Mutating a nanobody against Cas2

The target was the CRISPR-associated endoribonuclease Cas2.

Target sequence: MFVVMAYDINVKRVNKALKIGRRYLSWTQNSLFEGELTKAQLAKLKAELKKVIKEDEDSIVFYLVRRPQYMERQVMGKEKGELGLIL

Starting nanobody, numbered sequentially along the chain: QVQLQESGGGLVQAGGSLKLSCTASGLTESLYVLGWFRQIARKKREFVASIYLFIPLTNYLDSVKGRFIISRDDAKNTLYLQMNSLKPEDTAVYYCAARPFGTYSNDVDDYQYWGQGTQVTVSS

Computed backbone of the complex, before any changes:
Amino acid sequence: MFVVMAYDINVKRVNKALKIGRRYLSWTQNSLFEGELTKAQLAKLKAELKKVIKEDEDSIVFYLVRRPQYMERQVMGKEKGELGLIL
Amino acid sequence: QVQLQESGGGLVQAGGSLKLSCTASGLTESLYVLGWFRQIARKKREFVASIYLFIPLTNYLDSVKGRFIISRDDAKNTLYLQMNSLKPEDTAVYYCAARPFGTYSNDVDDYQYWGQGTQVTVSS
Repeated sequence: MFVVMAYDINVKRVNKALKIGRRYLSWTQNSLFEGELTKAQLAKLKAELKKVIKEDEDSIVFYLVRRPQYMERQVMGKEKGELGLIL
Repeated sequence: QVQLQESGGGLVQAGGSLKLSCTASGLTESLYVLGWFRQIARKKREFVASIYLFIPLTNYLDSVKGRFIISRDDAKNTLYLQMNSLKPEDTAVYYCAARPFGTYSNDVDDYQYWGQGTQVTVSS
């Protein structure tokens, strides 16, 4: 499945989160990662990120695309609406 | 085969606006990211903005955020770049480009398809 991960993570924690993300996805600058993951890899990525972020401060949005018509949006931490869309 | 063609460039006074267009043909059902790059003089092409064809995400170069707006019209297979509050340092050849999803970053080397470019000149 294709994954785009948008994030807004406090600078104190962001470098750890970036190291985790780079093991699974390609960093596209401006708070975005993208790539193709299996369901198991996505679950592992989420588990690792959960250990680093503060859910009452940080926000991660996953866009999961199996086909152009099947997009799912998932939020880890705070829901910030469309803030992950980087203007 | 993917083909990209830009239009809408020209001469404009500082503070003015231009809207660039890029018609795309030959795009398959593959997942693509479309973008705009610019080249100042003989420097390396610089990322300006990108838009995903299948999710509501856009990305911008920091120096153009709030001034430039990327958009698309899927019915017309057309990508746009609305450029507002133009500055002399925005003077460049602007290129429309496309890359497949999931392989890389917004680096110029990751884009496979390119238009021929359109000149934008901002006078002081």

Every structure and binding outcome here was predicted by computation, and none came from a measurement.

The first variant carried Y52->F in the binder's CDR2. Y52 lay against target V4 and E34 and formed a hydrogen bond with E34. The variant was predicted to bind far less tightly than the running best, which remained the starting design. It could not be placed reliably on the target. Phenylalanine is tyrosine without the hydroxyl, so the bond from that group to the glutamate was probably an important anchor.

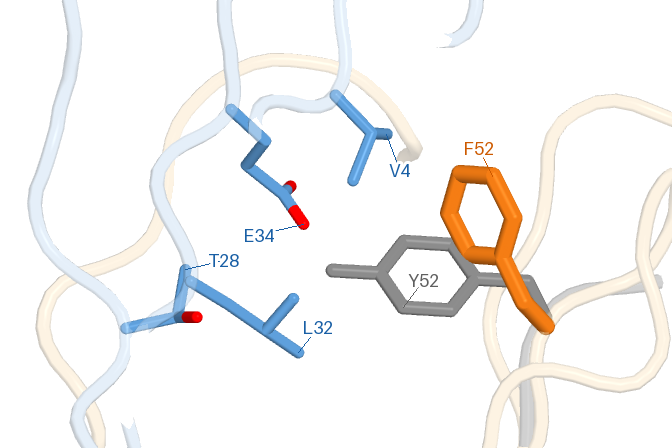
Y52->F laid onto the earlier pose, with the old side chain gray, the new one orange, and target V4, T28, L32 and E34 blue. Here and below, any dashes link polar atoms that lie close in one sampled model; the text follows the consensus of the predictions, so the two can differ.

Next came L57->Y in CDR2 and G102->R in CDR3. Binder L57 touched target V4, L32 and Y63, while the backbone of G102 hydrogen-bonded to target E34. The prediction placed this variant below the running best, and it was set aside. No trustworthy pose emerged. Both mutations added bulk close to the target, so crowding at either site was a plausible cause.

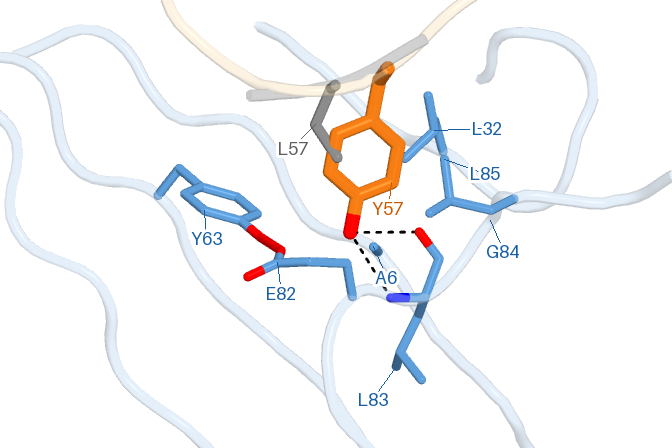
L57->Y among target residues including L32, Y63 and L85.

Y104->P and S105->G changed neighbors in CDR3. Y104 only grazed target S26 and T28, and S105 was similarly loose against target W27 and T28. The pair was classed as enhancing predicted affinity and became the running best. P104 now rested against S26 and T28, G105 had no consistent contact, and binder P56 lost its packing with target L85. Proline restricts the backbone while glycine permits unusual turns, so together they may have bent the loop into a closer fit.

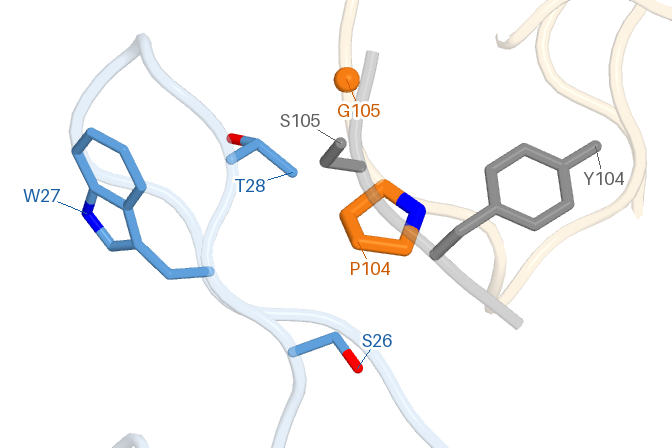
Y104->P and S105->G beside target S26, W27 and T28.

F54->Y in CDR2 was then paired with F101->L in CDR3. F54 leaned on target P68, and F101 covered target F2, V4, E34 and G35. With both applied, binding was expected to be maintained, and neither was kept. Y54 reached target Q69 as well as P68, and L101 held the old contacts except G35. Binder L31 gained target P68, while P56 lost target M71 and L57 lost target V4 and G84. Leucine seemed an adequate hydrophobic substitute, although gains and losses may have canceled.

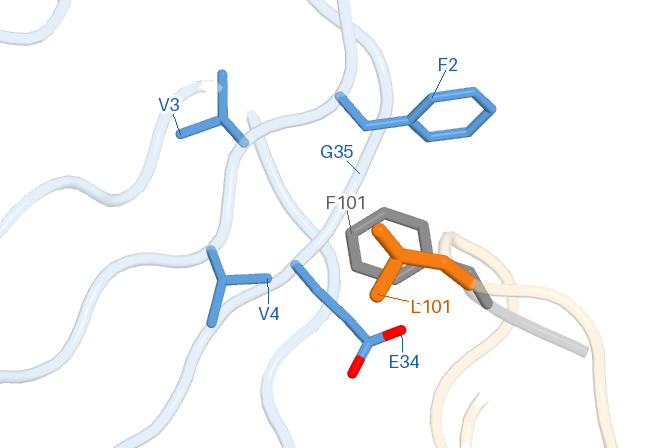
F101->L near target F2, V4, E34 and G35.

Another variant combined I55->L in CDR2 with N106->Q in CDR3. I55 sat on target V4, Y63 and V65, and N106 brushed target Q29 and N30. The computed verdict was that binding worsened, so the running best stood. L55 added target M71 and Q106 settled against Q29, but binder P56 lost M71 and P104 lost target T28. The new side chains may have made their contacts at their neighbors' expense.

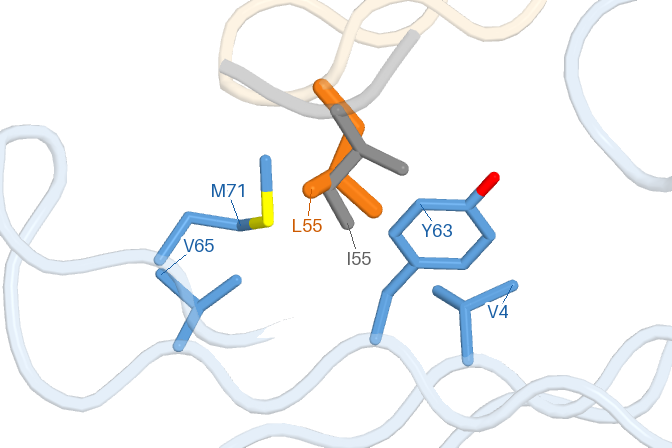
I55->L with target V4, Y63, V65 and M71.

Y32->F was tried alone in CDR1, where Y32 had no lasting contact with the target. Following this mutation, the target was predicted to be bound about as well as by the running best, which stayed in place. F32 also found no partner, and binder L57 lost target G84. In this pose the hydroxyl apparently mattered little.

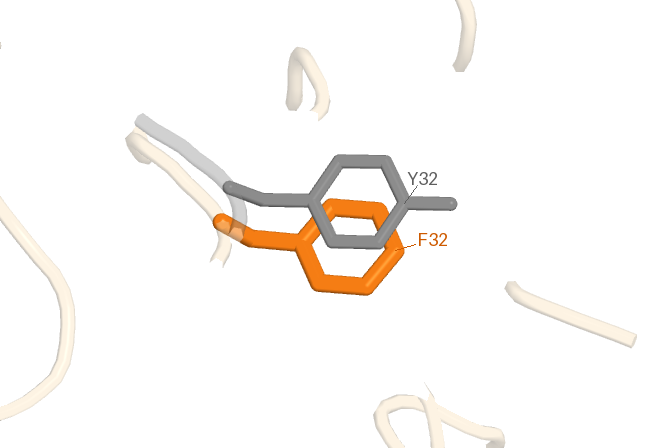
Y32->F, with no target residue near enough to draw.

E29->D in CDR1 came with R99->K in CDR3. E29 lightly touched target P68, and R99 formed a salt bridge with target E34. The modelled complex was less tight than that of the running best, and the pair was dropped. Neither new residue held a steady contact, while binder P56 lost target M71 and F101 lost target G35. Lysine keeps the charge but lacks arginine's reach and its broad, hydrogen-bonding guanidinium group. The missing salt bridge was the likelier cause, though the mutations were not separated.

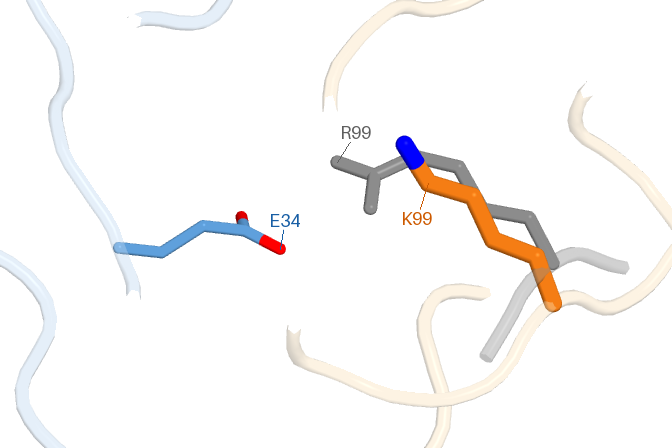
R99->K and target E34.

R99->N and F101->V both altered CDR3, where R99 paired with target E34 and F101 lay over target F2, V4, E34 and G35. The prediction put this variant far below the running best, and it was discarded. Its pose was too uncertain to read contacts from. Asparagine cannot make a salt bridge and valine covers much less surface than phenylalanine, so both mutations could have weakened the hold around E34.

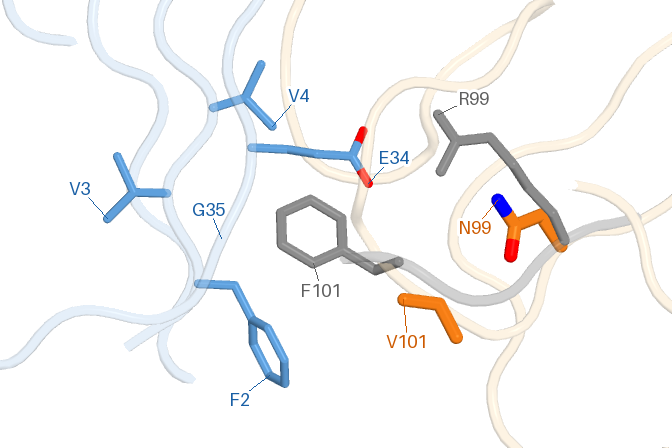
R99->N and F101->V laid onto the earlier pose, near target F2, V4, E34 and G35.

S30->D in CDR1 was combined with F54->Y. S30 had no regular target partner, and F54 rested on target P68. The computation classed the pair as affinity-neutral, leaving the running best unchanged. D30 stayed unengaged, and Y54 again extended to target Q69. That extra contact seemed to be worth little in this setting.

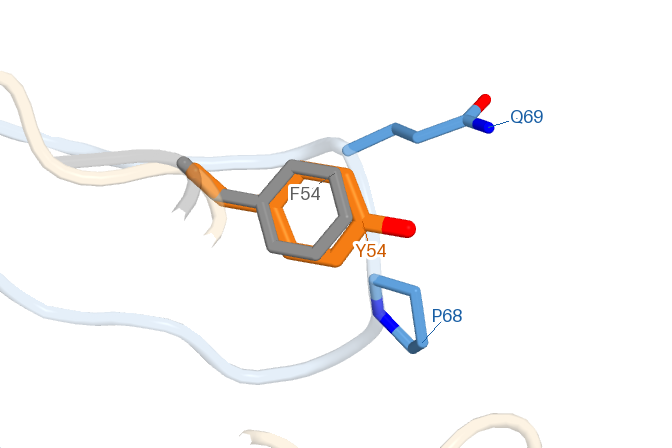
F54->Y beside target P68 and Q69.

Y32->F was next paired with T103->I in CDR3. Y32 made no stable contact, and T103 only skimmed target E34. With both applied, predicted binding was enhanced, and this variant became the running best. The nanobody shifted on the target, bringing F32 against the hydrophobic target residues F2, V4 and V65, while I103 merely brushed F2 and E34. Binder S30, F47 and F101 gained target P68, Q29 and V65, respectively, and binder L31, P56 and L57 lost target F2, M71 and V4.

Because Y32->F alone had been neutral on the same design, T103->I was evidently needed, by itself or in concert with F32. It may have favored a pose in which the phenylalanine could be buried.

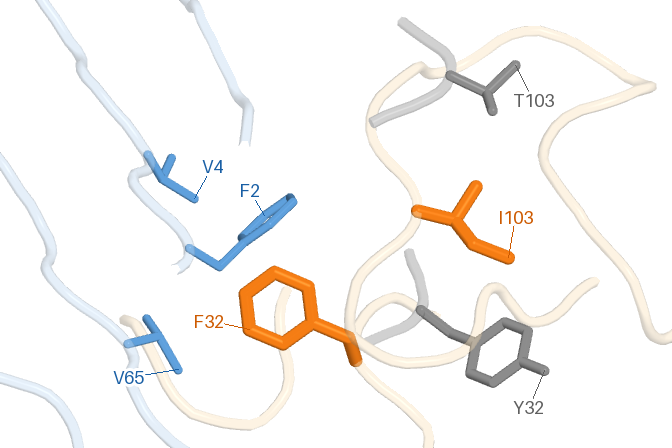
Y32->F and T103->I with target F2, V4 and V65.

F54->Y was then joined by Y111->F in CDR3. In the shifted pose F54 touched target P68 and Q69, whereas Y111 had no persistent contact. The computed verdict was improved binding, and both mutations were carried forward. Y54 kept the same partners and F111 still had none. Binder P104 gained packing on target S26, while S30 and F47 lost their recent contacts. These changes did not clearly explain the gain, and neither mutation could be credited alone.

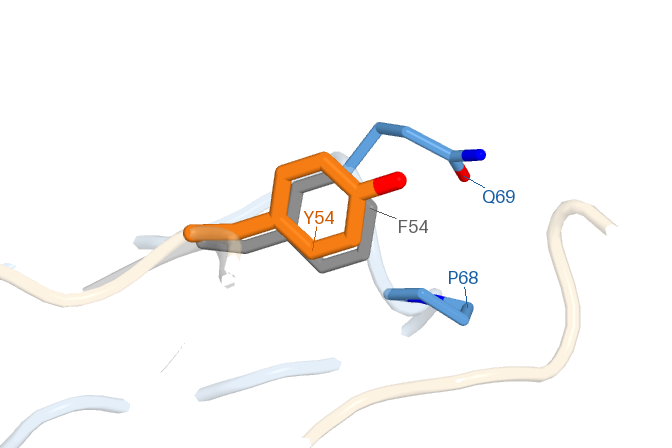
F54->Y with target P68 and Q69.

L31->I in CDR1 accompanied Q112->A in CDR3. L31 grazed target P68, and Q112 had no settled contact. After these mutations, the target was expected to be bound about as well as by the running best, so they were not adopted. Neither new residue engaged the target. Target Q29 lost its packing with binder N59 and its hydrogen bond with N106, which suggested that those interactions were not essential.

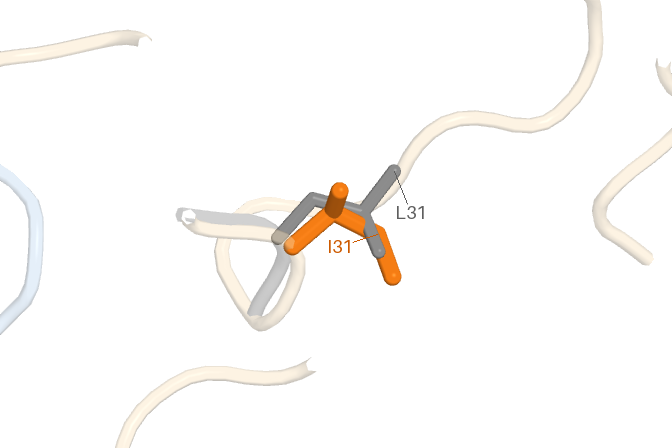
L31->I, with no target residue within drawing distance.

P100->L changed a CDR3 residue that made no steady contact with the target. This variant was predicted to bind more tightly than the running best and replaced it. L100 made no steady contact either, so the contacts offered no explanation. One possibility is that removing proline's constraint eased the backbone between binder R99 and F101.

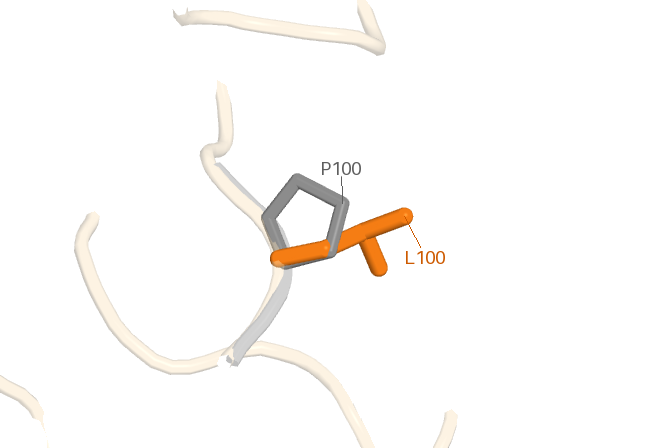
P100->L, with no target residue close enough to show.

F32->V altered the CDR1 ring that by then lay against target F2, V65 and P68. The prediction ranked it far below the running best, and F32 was retained. V32 reached only P68. Binder I55 picked up V65, but the backbone hydrogen bond from G105 to target T28 disappeared. Valine was probably too short to fill this hydrophobic patch, at a position that had begun with no steady contact at all.

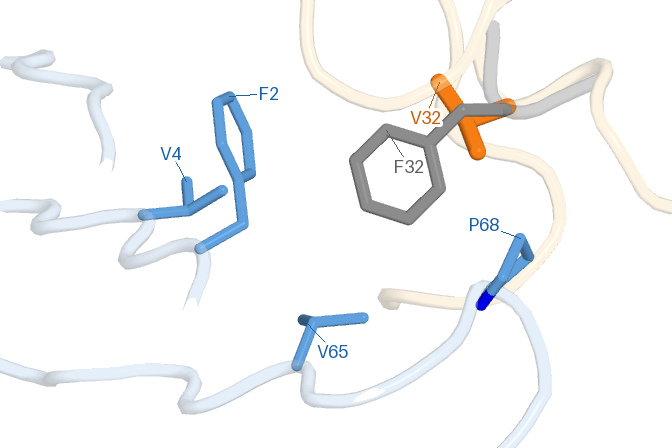
F32->V near target F2, V4, V65 and P68.

F32->R was tried with Y54->M. F32 contacted target F2, V65 and P68, and Y54 contacted target P68 and Q69. The pair was classed as strongly reducing predicted affinity and was not kept. The pose moved, leaving R32 on F2 alone and M54 on target V65, Q69 and Y70. Binder I55 gained V65, but F101 lost target V65 and R67, and N59 lost Q29. Placing a charge on a nonpolar patch was probably costly, although the loss of the ring at 54 may also have contributed.

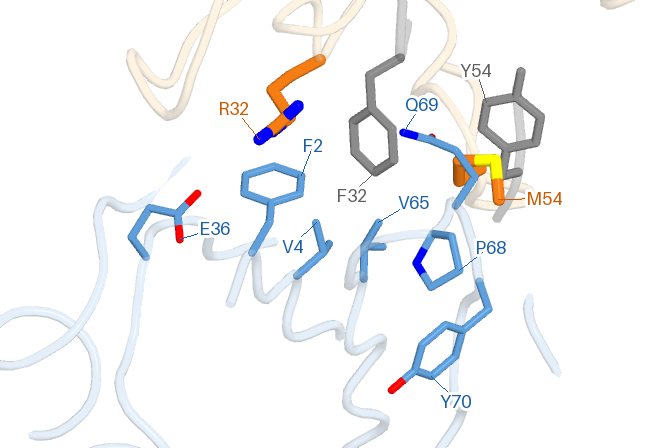
F32->R and Y54->M among target residues including F2, V65, P68, Q69 and Y70.

P56->G and P104->L replaced prolines in CDR2 and CDR3. P56 touched target Y63 and shared a backbone hydrogen bond with target L85, while P104 sat against target F2, S26 and E34. With these applied, modelled binding was greatly reduced, and the running best stood. The nanobody shifted, and neither new residue held on to the target. Binder N59 lost target Q29, and G105 and N106 lost their interactions with target T28. One or both prolines had probably kept a loop in the shape that fitted.

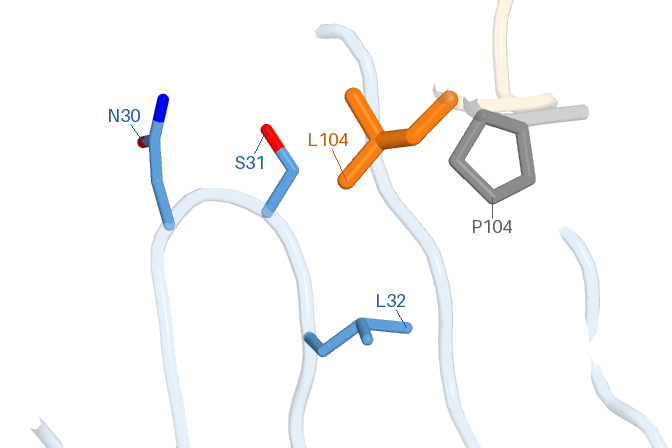
P104->L with the old binder laid onto the new pose, near target N30, S31 and L32.

E29->N was combined with R99->S. Binder E29 just reached target P68 and Q69, and R99 made its salt bridge with target E34. Following these mutations, the target was predicted to be bound far worse than by the running best, and both were dropped. No dependable pose was found. Every variant that replaced R99 had fared worse, which pointed to the salt bridge, although each also carried another mutation.

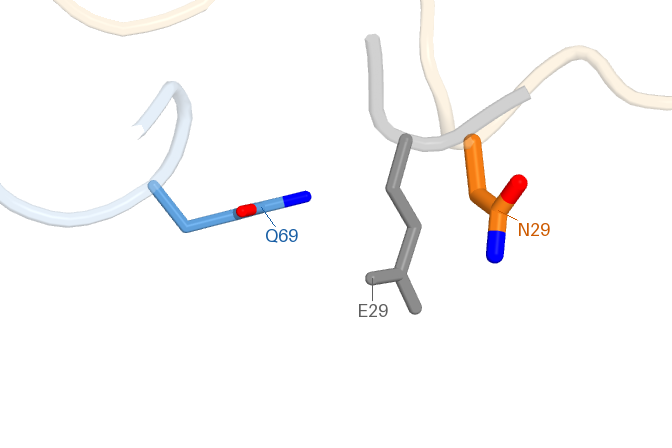
E29->N laid onto the earlier pose, beside target Q69.

T58->I changed a CDR2 residue whose backbone hydrogen-bonded to the backbones of target L85 and L87, with a further hydrogen bond to the L85 backbone. The modelled complex was about as tight as that of the running best, so T58 stayed. I58 preserved the backbone pairing, lost the further bond and packed against target I86. Binder Y52 exchanged packing on target V4 for E34, and L57 gained target G84. Hydrophobic contact may have compensated for the missing threonine hydroxyl.

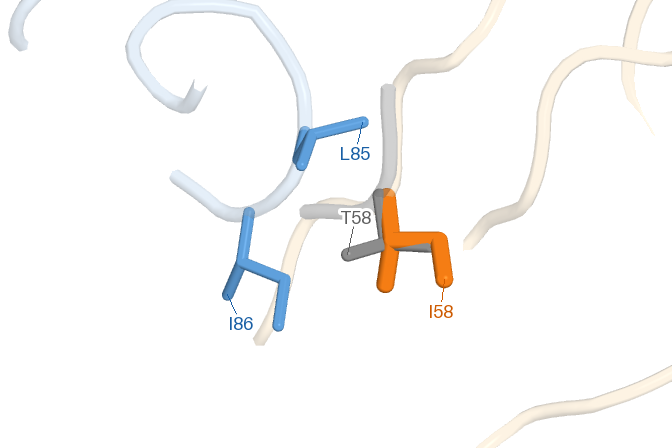
T58->I beside target L85 and I86.

The overall best design carried Y32->F, F54->Y, P100->L, T103->I, Y104->P, S105->G and Y111->F. It was predicted to bind far better than the starting nanobody, with a confidently modelled interface.

Final sequence: QVQLQESGGGLVQAGGSLKLSCTASGLTESLFVLGWFRQIARKKREFVASIYLYIPLTNYLDSVKGRFIISRDDAKNTLYLQMNSLKPEDTAVYYCAARLFGIPGNDVDDFQYWGQGTQVTVSS

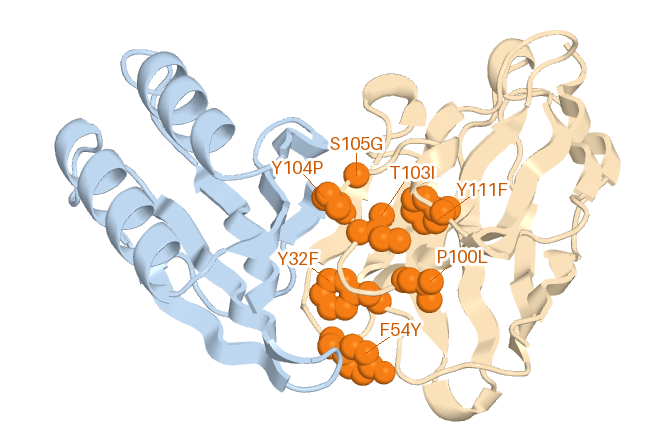
The whole final complex, with the target pale blue, the binder pale orange and the side chains that differ from the start as orange spheres.

The predictions favored a binder that met target E34 with specific polar partners: a tyrosine hydroxyl at binder position 52 and an arginine at 99. Nearby, they favored large hydrophobic side chains over target F2, V65 and P68, supplied by binder F32 and F101. Binder I55 and L57 extended that nonpolar cover across target V4, Y63 and L85, and an aromatic ring at 54 lay on target P68 and Q69.

Backbone shape appeared to matter as well. Binder P56, T58 and Y60 paired with the backbone of the target strand at L85 and L87, and position 58 accepted threonine or isoleucine. In CDR3, P104 and G105 fitted against target S26, T28 and E34. Leucine at 100 was preferred to proline, and isoleucine at 103 was favored alongside F32, though neither made much contact.

The predictions argued most directly against removing the hydroxyl at binder position 52 or shrinking F32 to valine. With less certainty, because the mutations came in pairs, they also argued against replacing R99 even with lysine, putting a charge at 32, cutting F101 down to valine, adding bulk at 57 and 102, and giving up the prolines at 56 and 104.